Designing a minibinder against SarZ

The target is the helix-turn-helix transcriptional regulator SarZ from an unclassified Paenibacillus, or possibly one domain of it. Its site spans several helices and a stretch of beta strands, with both hydrophobic and charged side chains.

Target sequence: MKASIRREHHELFNHLKQLEAEGMVTRRRNPDDQRVTFVRLTEECRSLIVTFNKERTEFIRQLLNGFSEQEINLMTDMLTRMHHNLKDL

The starting binder has 85 residues, arranged as three helices, a short strand and connecting loops.

Starting sequence: SKILKRWFEMYIKYFPNLLLSIRTPLSDDEFEALANKEFEFPEEESESSSSESESEDLPLLAFLIYNILFYKEVKKEEKRLEELN

Structure prediction before any mutation:
Amino acid sequence: MKASIRREHHELFNHLKQLEAEGMVTRRRNPDDQRVTFVRLTEECRSLIVTFNKERTEFIRQLLNGFSEQEINLMTDMLTRMHHNLKDL
Amino acid sequence: SKILKRWFEMYIKYFPNLLLSIRTPLSDDEFEALANKEFEFPEEESESSSSESESEDLPLLAFLIYNILFYKEVKKEEKRLEELN
Repeated sequence: MKASIRREHHELFNHLKQLEAEGMVTRRRNPDDQRVTFVRLTEECRSLIVTFNKERTEFIRQLLNGFSEQEINLMTDMLTRMHHNLKDL
Repeated sequence: SKILKRWFEMYIKYFPNLLLSIRTPLSDDEFEALANKEFEFPEEESESSSSESESEDLPLLAFLIYNILFYKEVKKEEKRLEELN
């Protein structure tokens, strides 16, 4: 399990560097613990994703109309399991 | 098999974004609060006994980061479609 966590951390680190370069996040080192970085979304990024989230949430609610909670949970579980299996290939 | 793995990674990577709002149904105010949060990110992988790296910030940060990446992909596709019209 450590290899999977190590890969996810590495991928997230690379994404943070990319987004910082694009002006979507800021990073600053913890002055009291140099092994920790504080990460914040920029104002521009926050505005964009808050608006996008509202639109996506409404779209998803409309898309899932007629499905029971149990059916939605099952779909989520199956996709999560496929994702985990894919990581191990 | 390497080609098939990359193909599935492309499709599976972005489908969980569709379902994340279902599994963690945050209100608009809760999502905005999360987007305003400052997260602690460990620069090095911890090899300490427990993998408790201070907080649950890493999963929440990952959630936001993948939301941003998904937004970017949607906008890229939207622009591509506009150029075709």

All structures and binding effects here are computed estimates, with no experimental test behind them. Each round makes mutations in the template, the best binder so far, and compares the result with it.

What happens with Arg23Leu in the binder's first helix and Glu45Asp in the loop after its strand? Predicted affinity is about the same, so the template stays. Arg23 only grazes the target's Thr76, and leucine makes similarly faint contact with Ile72, Asn73 and Thr76. Glu45 lies against the target's Arg6 and His9 and forms a salt bridge with Arg6, which the shorter aspartate hardly reaches. A new salt bridge between the binder's Glu43 and the target's Arg27 may compensate.

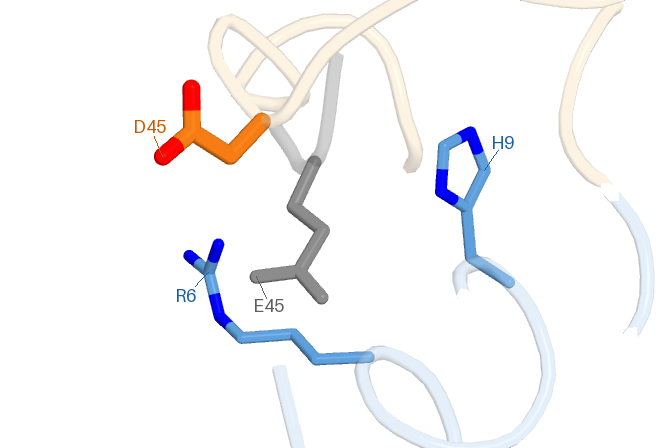
Glu45Asp beside the target's Arg6 and His9, with the old side chain in gray, the new one in orange and target residues in blue. Here and below, any dashes link polar atoms that lie close in one sampled model; some don't hold up in repeat predictions, and the text doesn't count them.

How does Asn36Ala, in the second helix, fare? It ranks level with the template and is not kept. Asparagine rests against the target's Arg46 and hydrogen bonds to it, with a backbone hydrogen bond to Arg40 as well. Alanine only brushes these arginines, so the bonds seem to add little, perhaps because water can replace them.

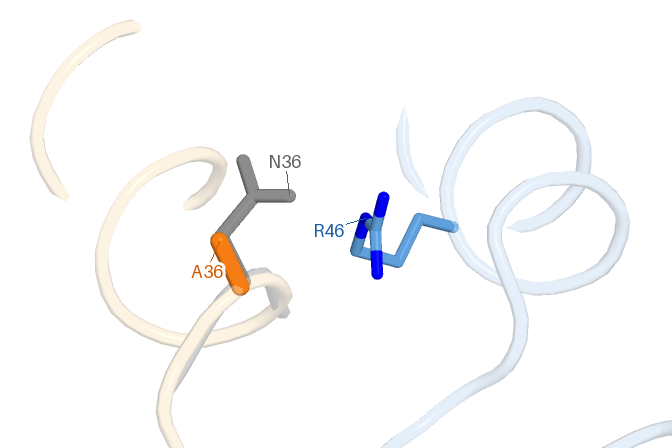
Asn36Ala with the target's Arg46.

What does Tyr14Phe do in the first helix? It brings no predicted change and is left behind. Neither ring makes lasting contact with the target, so removing the hydroxyl has little to act on at the interface.

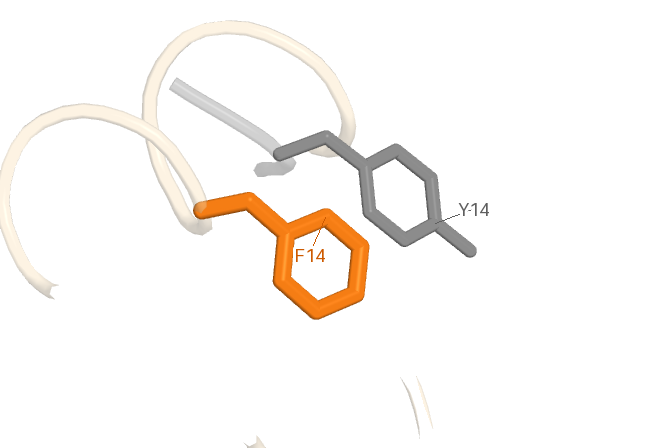
Tyr14Phe, with no target residue near enough to draw.

What about Glu45His in the loop with Tyr66Trp in the third helix? The pair ranks about the same, and neither is retained. Histidine stays against the target's Arg6 but gives up the salt bridge and the His9 contact. Tyr66 skims the target's Glu11 and His15, while the larger tryptophan merely skims Arg56. The binder's Pro16 also meets the target's Leu79, without evident net benefit.

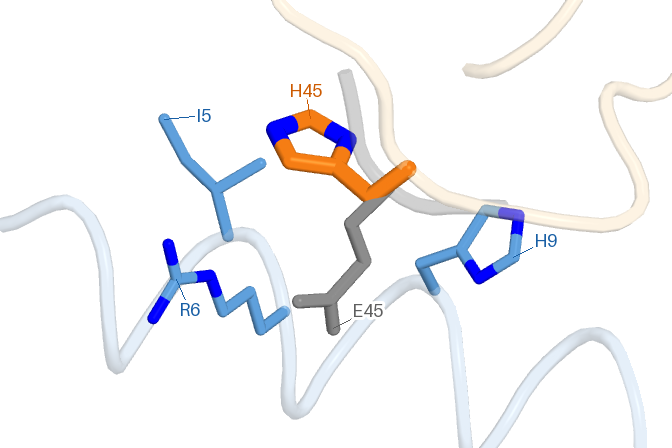
Glu45His near the target's Ile5, Arg6 and His9.

How do Pro16Leu in the first helix and Tyr71Lys in the third affect the design? Together they give a predicted gain, and this variant becomes the template. Pro16 has no consistent contact, whereas leucine nestles against the target's Thr76 and Leu79. Lys71 keeps tyrosine's contact with the target's Phe52 but loses Leu48. The binder's Phe15 now reaches the target's Met75, its Asn17 hydrogen bonds to Arg56, and its Asn67 switches its hydrogen bond from Arg56 to Asn53.

Leucine adds hydrophobic surface and restores the backbone hydrogen bond donor that proline lacks, which could steady the helix. That is a plausible explanation, but neither mutation is tested alone.

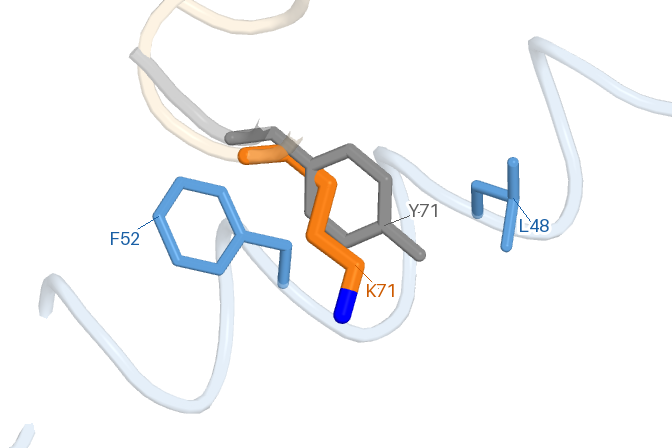
Tyr71Lys with the target's Leu48 and Phe52.

What comes of Phe39His in the binder's strand? Predicted binding holds steady, and the template keeps phenylalanine. Both residues pair with the target's Val39 through backbone hydrogen bonding, which needs no particular ring. A salt bridge from the binder's Lys13 to the target's Glu11 disappears at no apparent cost.

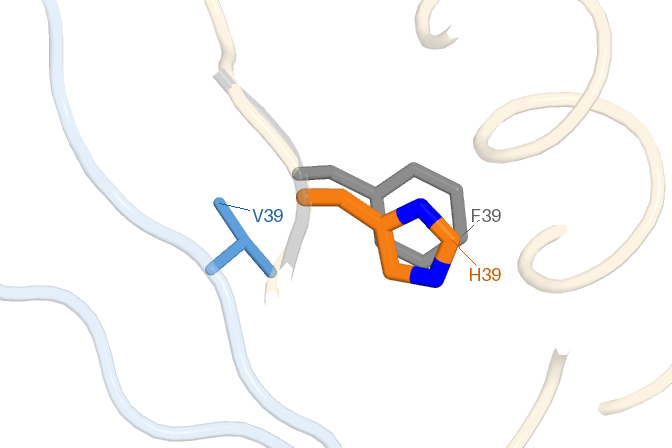
Phe39His beside the target's Val39.

How does the loop respond to Glu45Phe? The ranking is essentially unchanged, so Glu45 remains. Phenylalanine trades the salt bridge to the target's Arg6 and the contact with His9 for packing against Ile5 and Arg6. Elsewhere, the binder's Met10 meets the target's His15, and its Tyr66 hydrogen bonds to that histidine. Charge pairing and aromatic packing appear to serve about equally here.

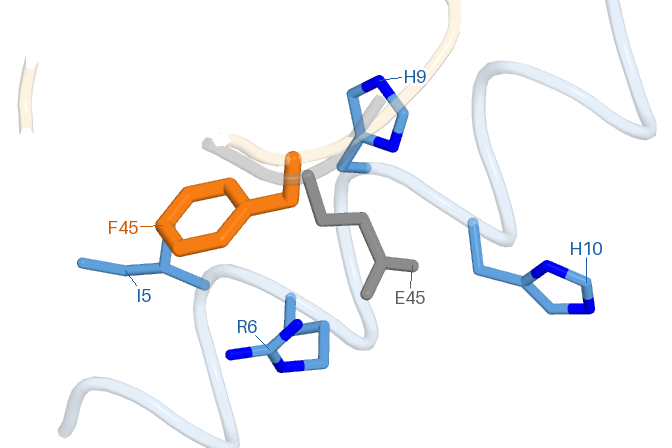
Glu45Phe among the target's Ile5, Arg6, His9 and His10.

What follows from reversing a charge in the first helix with Glu9Lys? There is no predicted gain or loss, and the mutation is dropped. Glutamate lies against the target's Leu86, while lysine instead forms a salt bridge with Glu11. The binder's Lys13 loses its own bridge to that glutamate, so one lysine may simply replace the other.

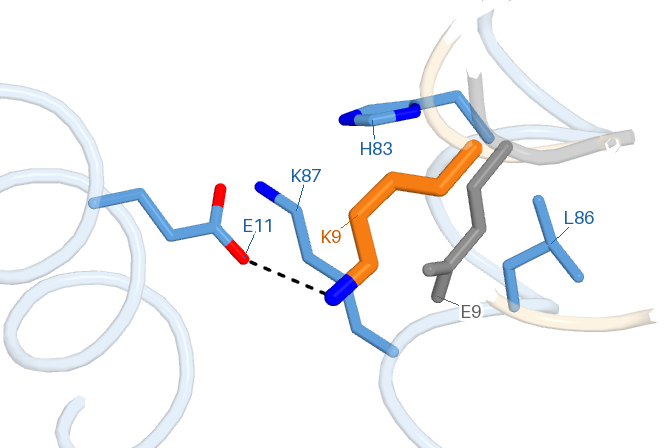
Glu9Lys with the target's Glu11, His83, Leu86 and Lys87.

And Lys5Ile, near the start of that helix? It ranks alongside the template, which stands. Lysine touches the target's Leu86 and Leu89 and hydrogen bonds to the Leu89 backbone. Isoleucine retains only the packing against Leu89, suggesting that the other contacts at this end of the target matter little.

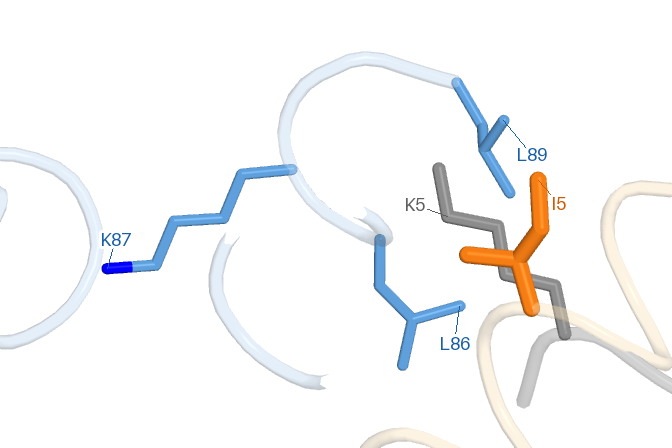
Lys5Ile near the target's Leu86, Lys87 and Leu89.

What is the effect of Glu40Gln in the strand? Predicted affinity stays where it is, and glutamate is retained. Both side chains lie across the target's Val36 and Phe38. Their similar shapes probably explain this, since that packing does not require a charge.

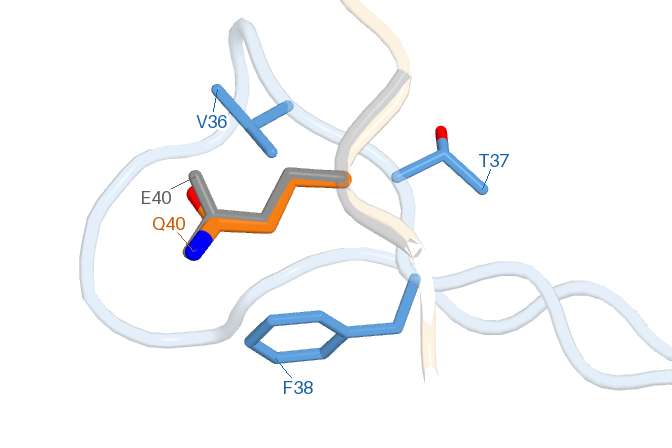
Glu40Gln with the target's Val36, Thr37 and Phe38.

How do Phe15Met in the first helix and Phe70Tyr in the third turn out? The pair is predicted to impair binding and is discarded. Phe15 sits against the target's Met75 and Leu79, but methionine only grazes Leu79. Tyr70 preserves the contact with the target's Phe52 and adds Arg56, while the binder's Asn67 loses its packing on that arginine. Replacing a broad, rigid ring with a flexible chain at position 15 is a likely cause, though the tyrosine could also contribute.

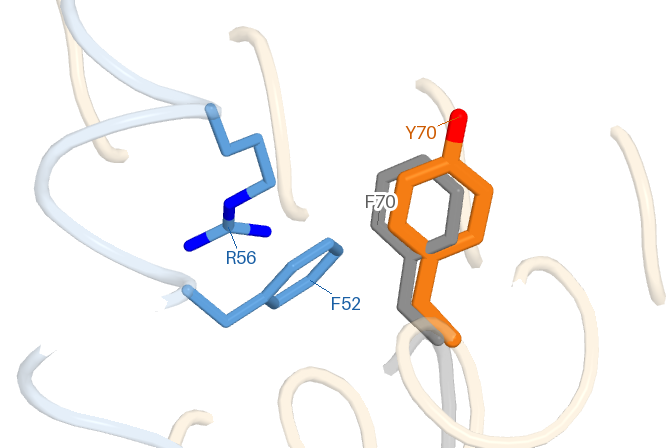
Phe70Tyr beside the target's Phe52 and Arg56.

What happens with Ile12Lys in the first helix and Glu38Tyr just before the strand? The predicted loss is large, and the template is unchanged. Ile12 fits against the target's Leu79, Met82 and His83. Glu38 forms a salt bridge with the target's Arg28 and rests on Phe38 and Arg40. The variant cannot be placed on the target reliably, so its new contacts are unknown. Lysine would bring a charge into a largely hydrophobic patch, and tyrosine would remove an acid beside arginines. Either or both could be responsible.

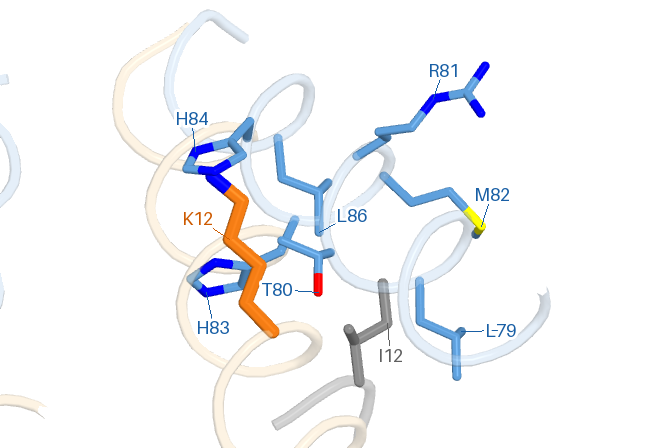
Ile12Lys, with the variant overlaid on the template's pose, near the target's Leu79, Met82 and His83.

What does Arg23Lys do in the first helix? It is neutral in the predictions and is not adopted. In this template Arg23 lies against the target's Ile72 and Thr76 and hydrogen bonds to Asn73. Lysine, also long and positively charged, reproduces those contacts.

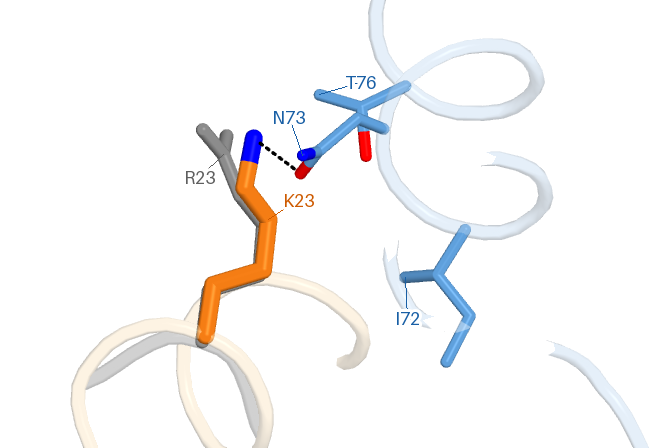
Arg23Lys with the target's Ile72, Asn73 and Thr76.

How does Leu64Val, in the third helix, compare? The two designs rank about equally, so leucine stays. Leu64 lightly touches the target's Leu41 and Ile49, while valine settles against Leu41. The binder's Ile68 loses its contact with that same leucine, so packing seems to be redistributed without being increased.

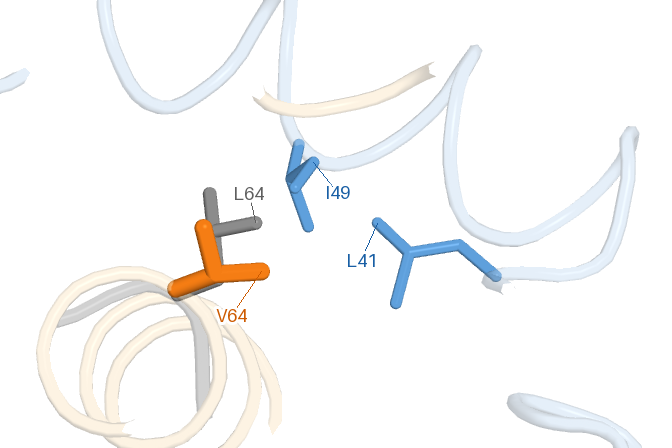
Leu64Val near the target's Leu41 and Ile49.

What results from Ala35Tyr in the second helix? Predicted affinity is lower, and the template keeps alanine. Ala35 sits against the target's Arg46, and tyrosine extends that contact to Leu41, Ile49 and Val50. However, the binder's Phe31 loses the target's Ile49 and Val50, and its Asp28 loses Lys54. A new hydrogen bond from the binder's Asn67 to the target's Arg56 does not rescue the design. The bulky ring probably crowds out Phe31 and shifts the helix, showing how a residue can gain contacts at its neighbors' expense.

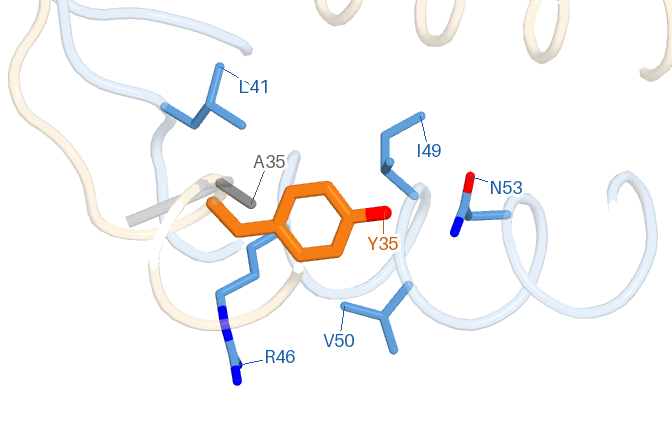
Ala35Tyr among the target's Leu41, Arg46, Ile49, Val50 and Asn53.

What happens when Phe39His in the strand and Glu45Phe in the loop are combined? Like each alone, they leave predicted binding about the same, and neither is carried forward. His39 maintains backbone pairing with the target's Val39. Phe45 again exchanges the Arg6 salt bridge and His9 contact for packing against the target's Ile5 and Arg6. The binder's Leu64 also settles on the target's Leu41, with no clear effect.

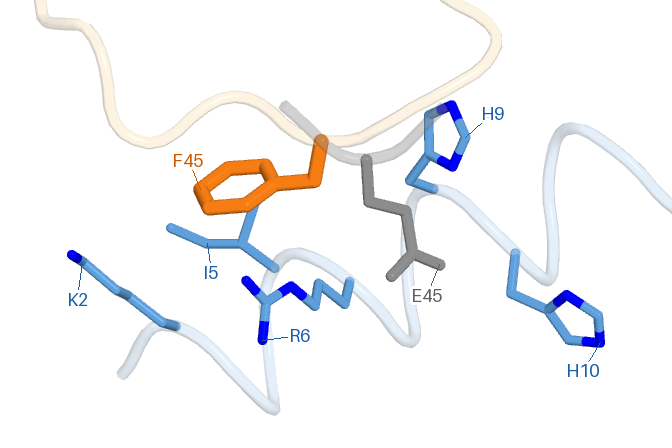
Glu45Phe in the double mutant, with the target's Lys2, Ile5, Arg6, His9 and His10.

How does Leu18Ser, in the first helix, fare? It ranks higher and becomes the template. Leucine lies against the target's Arg56 and Ile60, and serine keeps both contacts while adding a hydrogen bond to Arg56. The binder's Phe15 now reaches the target's Ile60, its Ser21 hydrogen bonds to Thr57, and its Met10 meets His15. Meanwhile the binder's Ile22 loses the target's Ile60, and its Asn67 loses its packing on Arg56. A small polar side chain may both suit the arginine and let the helix sit closer.

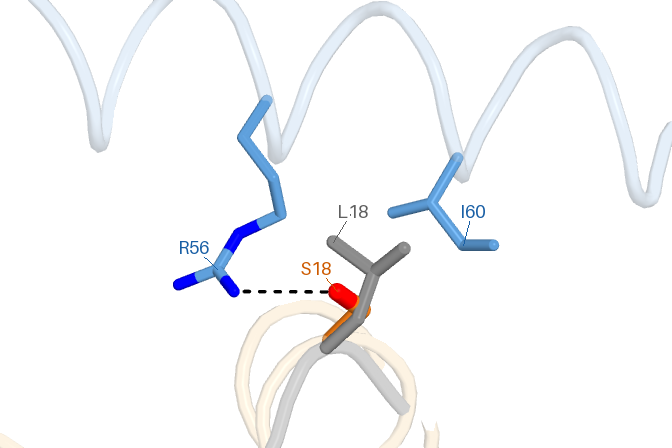
Leu18Ser beside the target's Arg56 and Ile60.

This variant is the best overall, carrying Pro16Leu, Leu18Ser and Tyr71Lys. It ranks far above the starting binder, and its interface is predicted with confidence.

Final sequence: SKILKRWFEMYIKYFLNSLLSIRTPLSDDEFEALANKEFEFPEEESESSSSESESEDLPLLAFLIYNILFKKEVKKEEKRLEELN

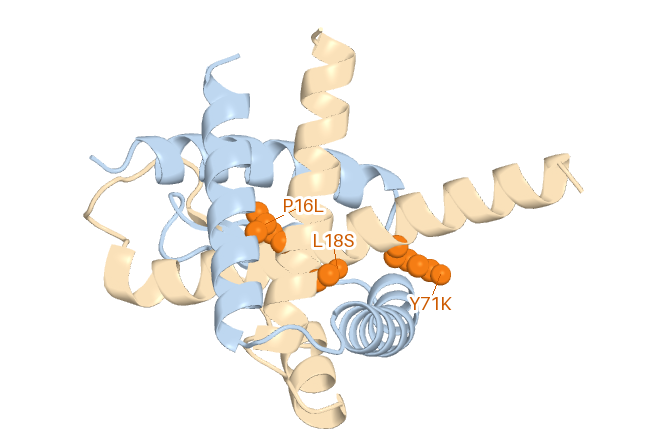
The final complex, with the target in pale blue, the binder in pale orange and side chains that differ from the start as orange spheres.

What, then, does this target want from a binder? The predictions favor a first helix that presents hydrophobic side chains to the target's Met75, Leu79 and Met82. The binder's Ile12, aromatic Phe15 and Leu16 provide them, although each is tested only alongside another mutation. The clearest single preference is for small, polar serine over leucine at binder position 18, beside the target's Arg56. In the second helix, small Ala35 appears to leave room for Phe31 to cover the target's Ile49 and Val50.

The modeled interface also includes backbone pairing with the target's Thr37 and Val39, and the binder's acidic Glu38 next to the target's Arg28 and Arg40. The binder's Phe41 fits against the target's His9, Leu12, Phe13 and Leu16, while its Ile65 and Ile68 cover the target's Leu19. These hydrophobic binder residues are never varied, so their importance is inferred from structure alone.

Binder positions 5, 9, 14, 23, 36, 39, 40, 45 and 64 tolerate the replacements tried, with no predicted benefit. The predictions argue against a bulky ring at position 35, against Phe15Met combined with Phe70Tyr, and most strongly against putting a charge at position 12 while removing the acid at position 38.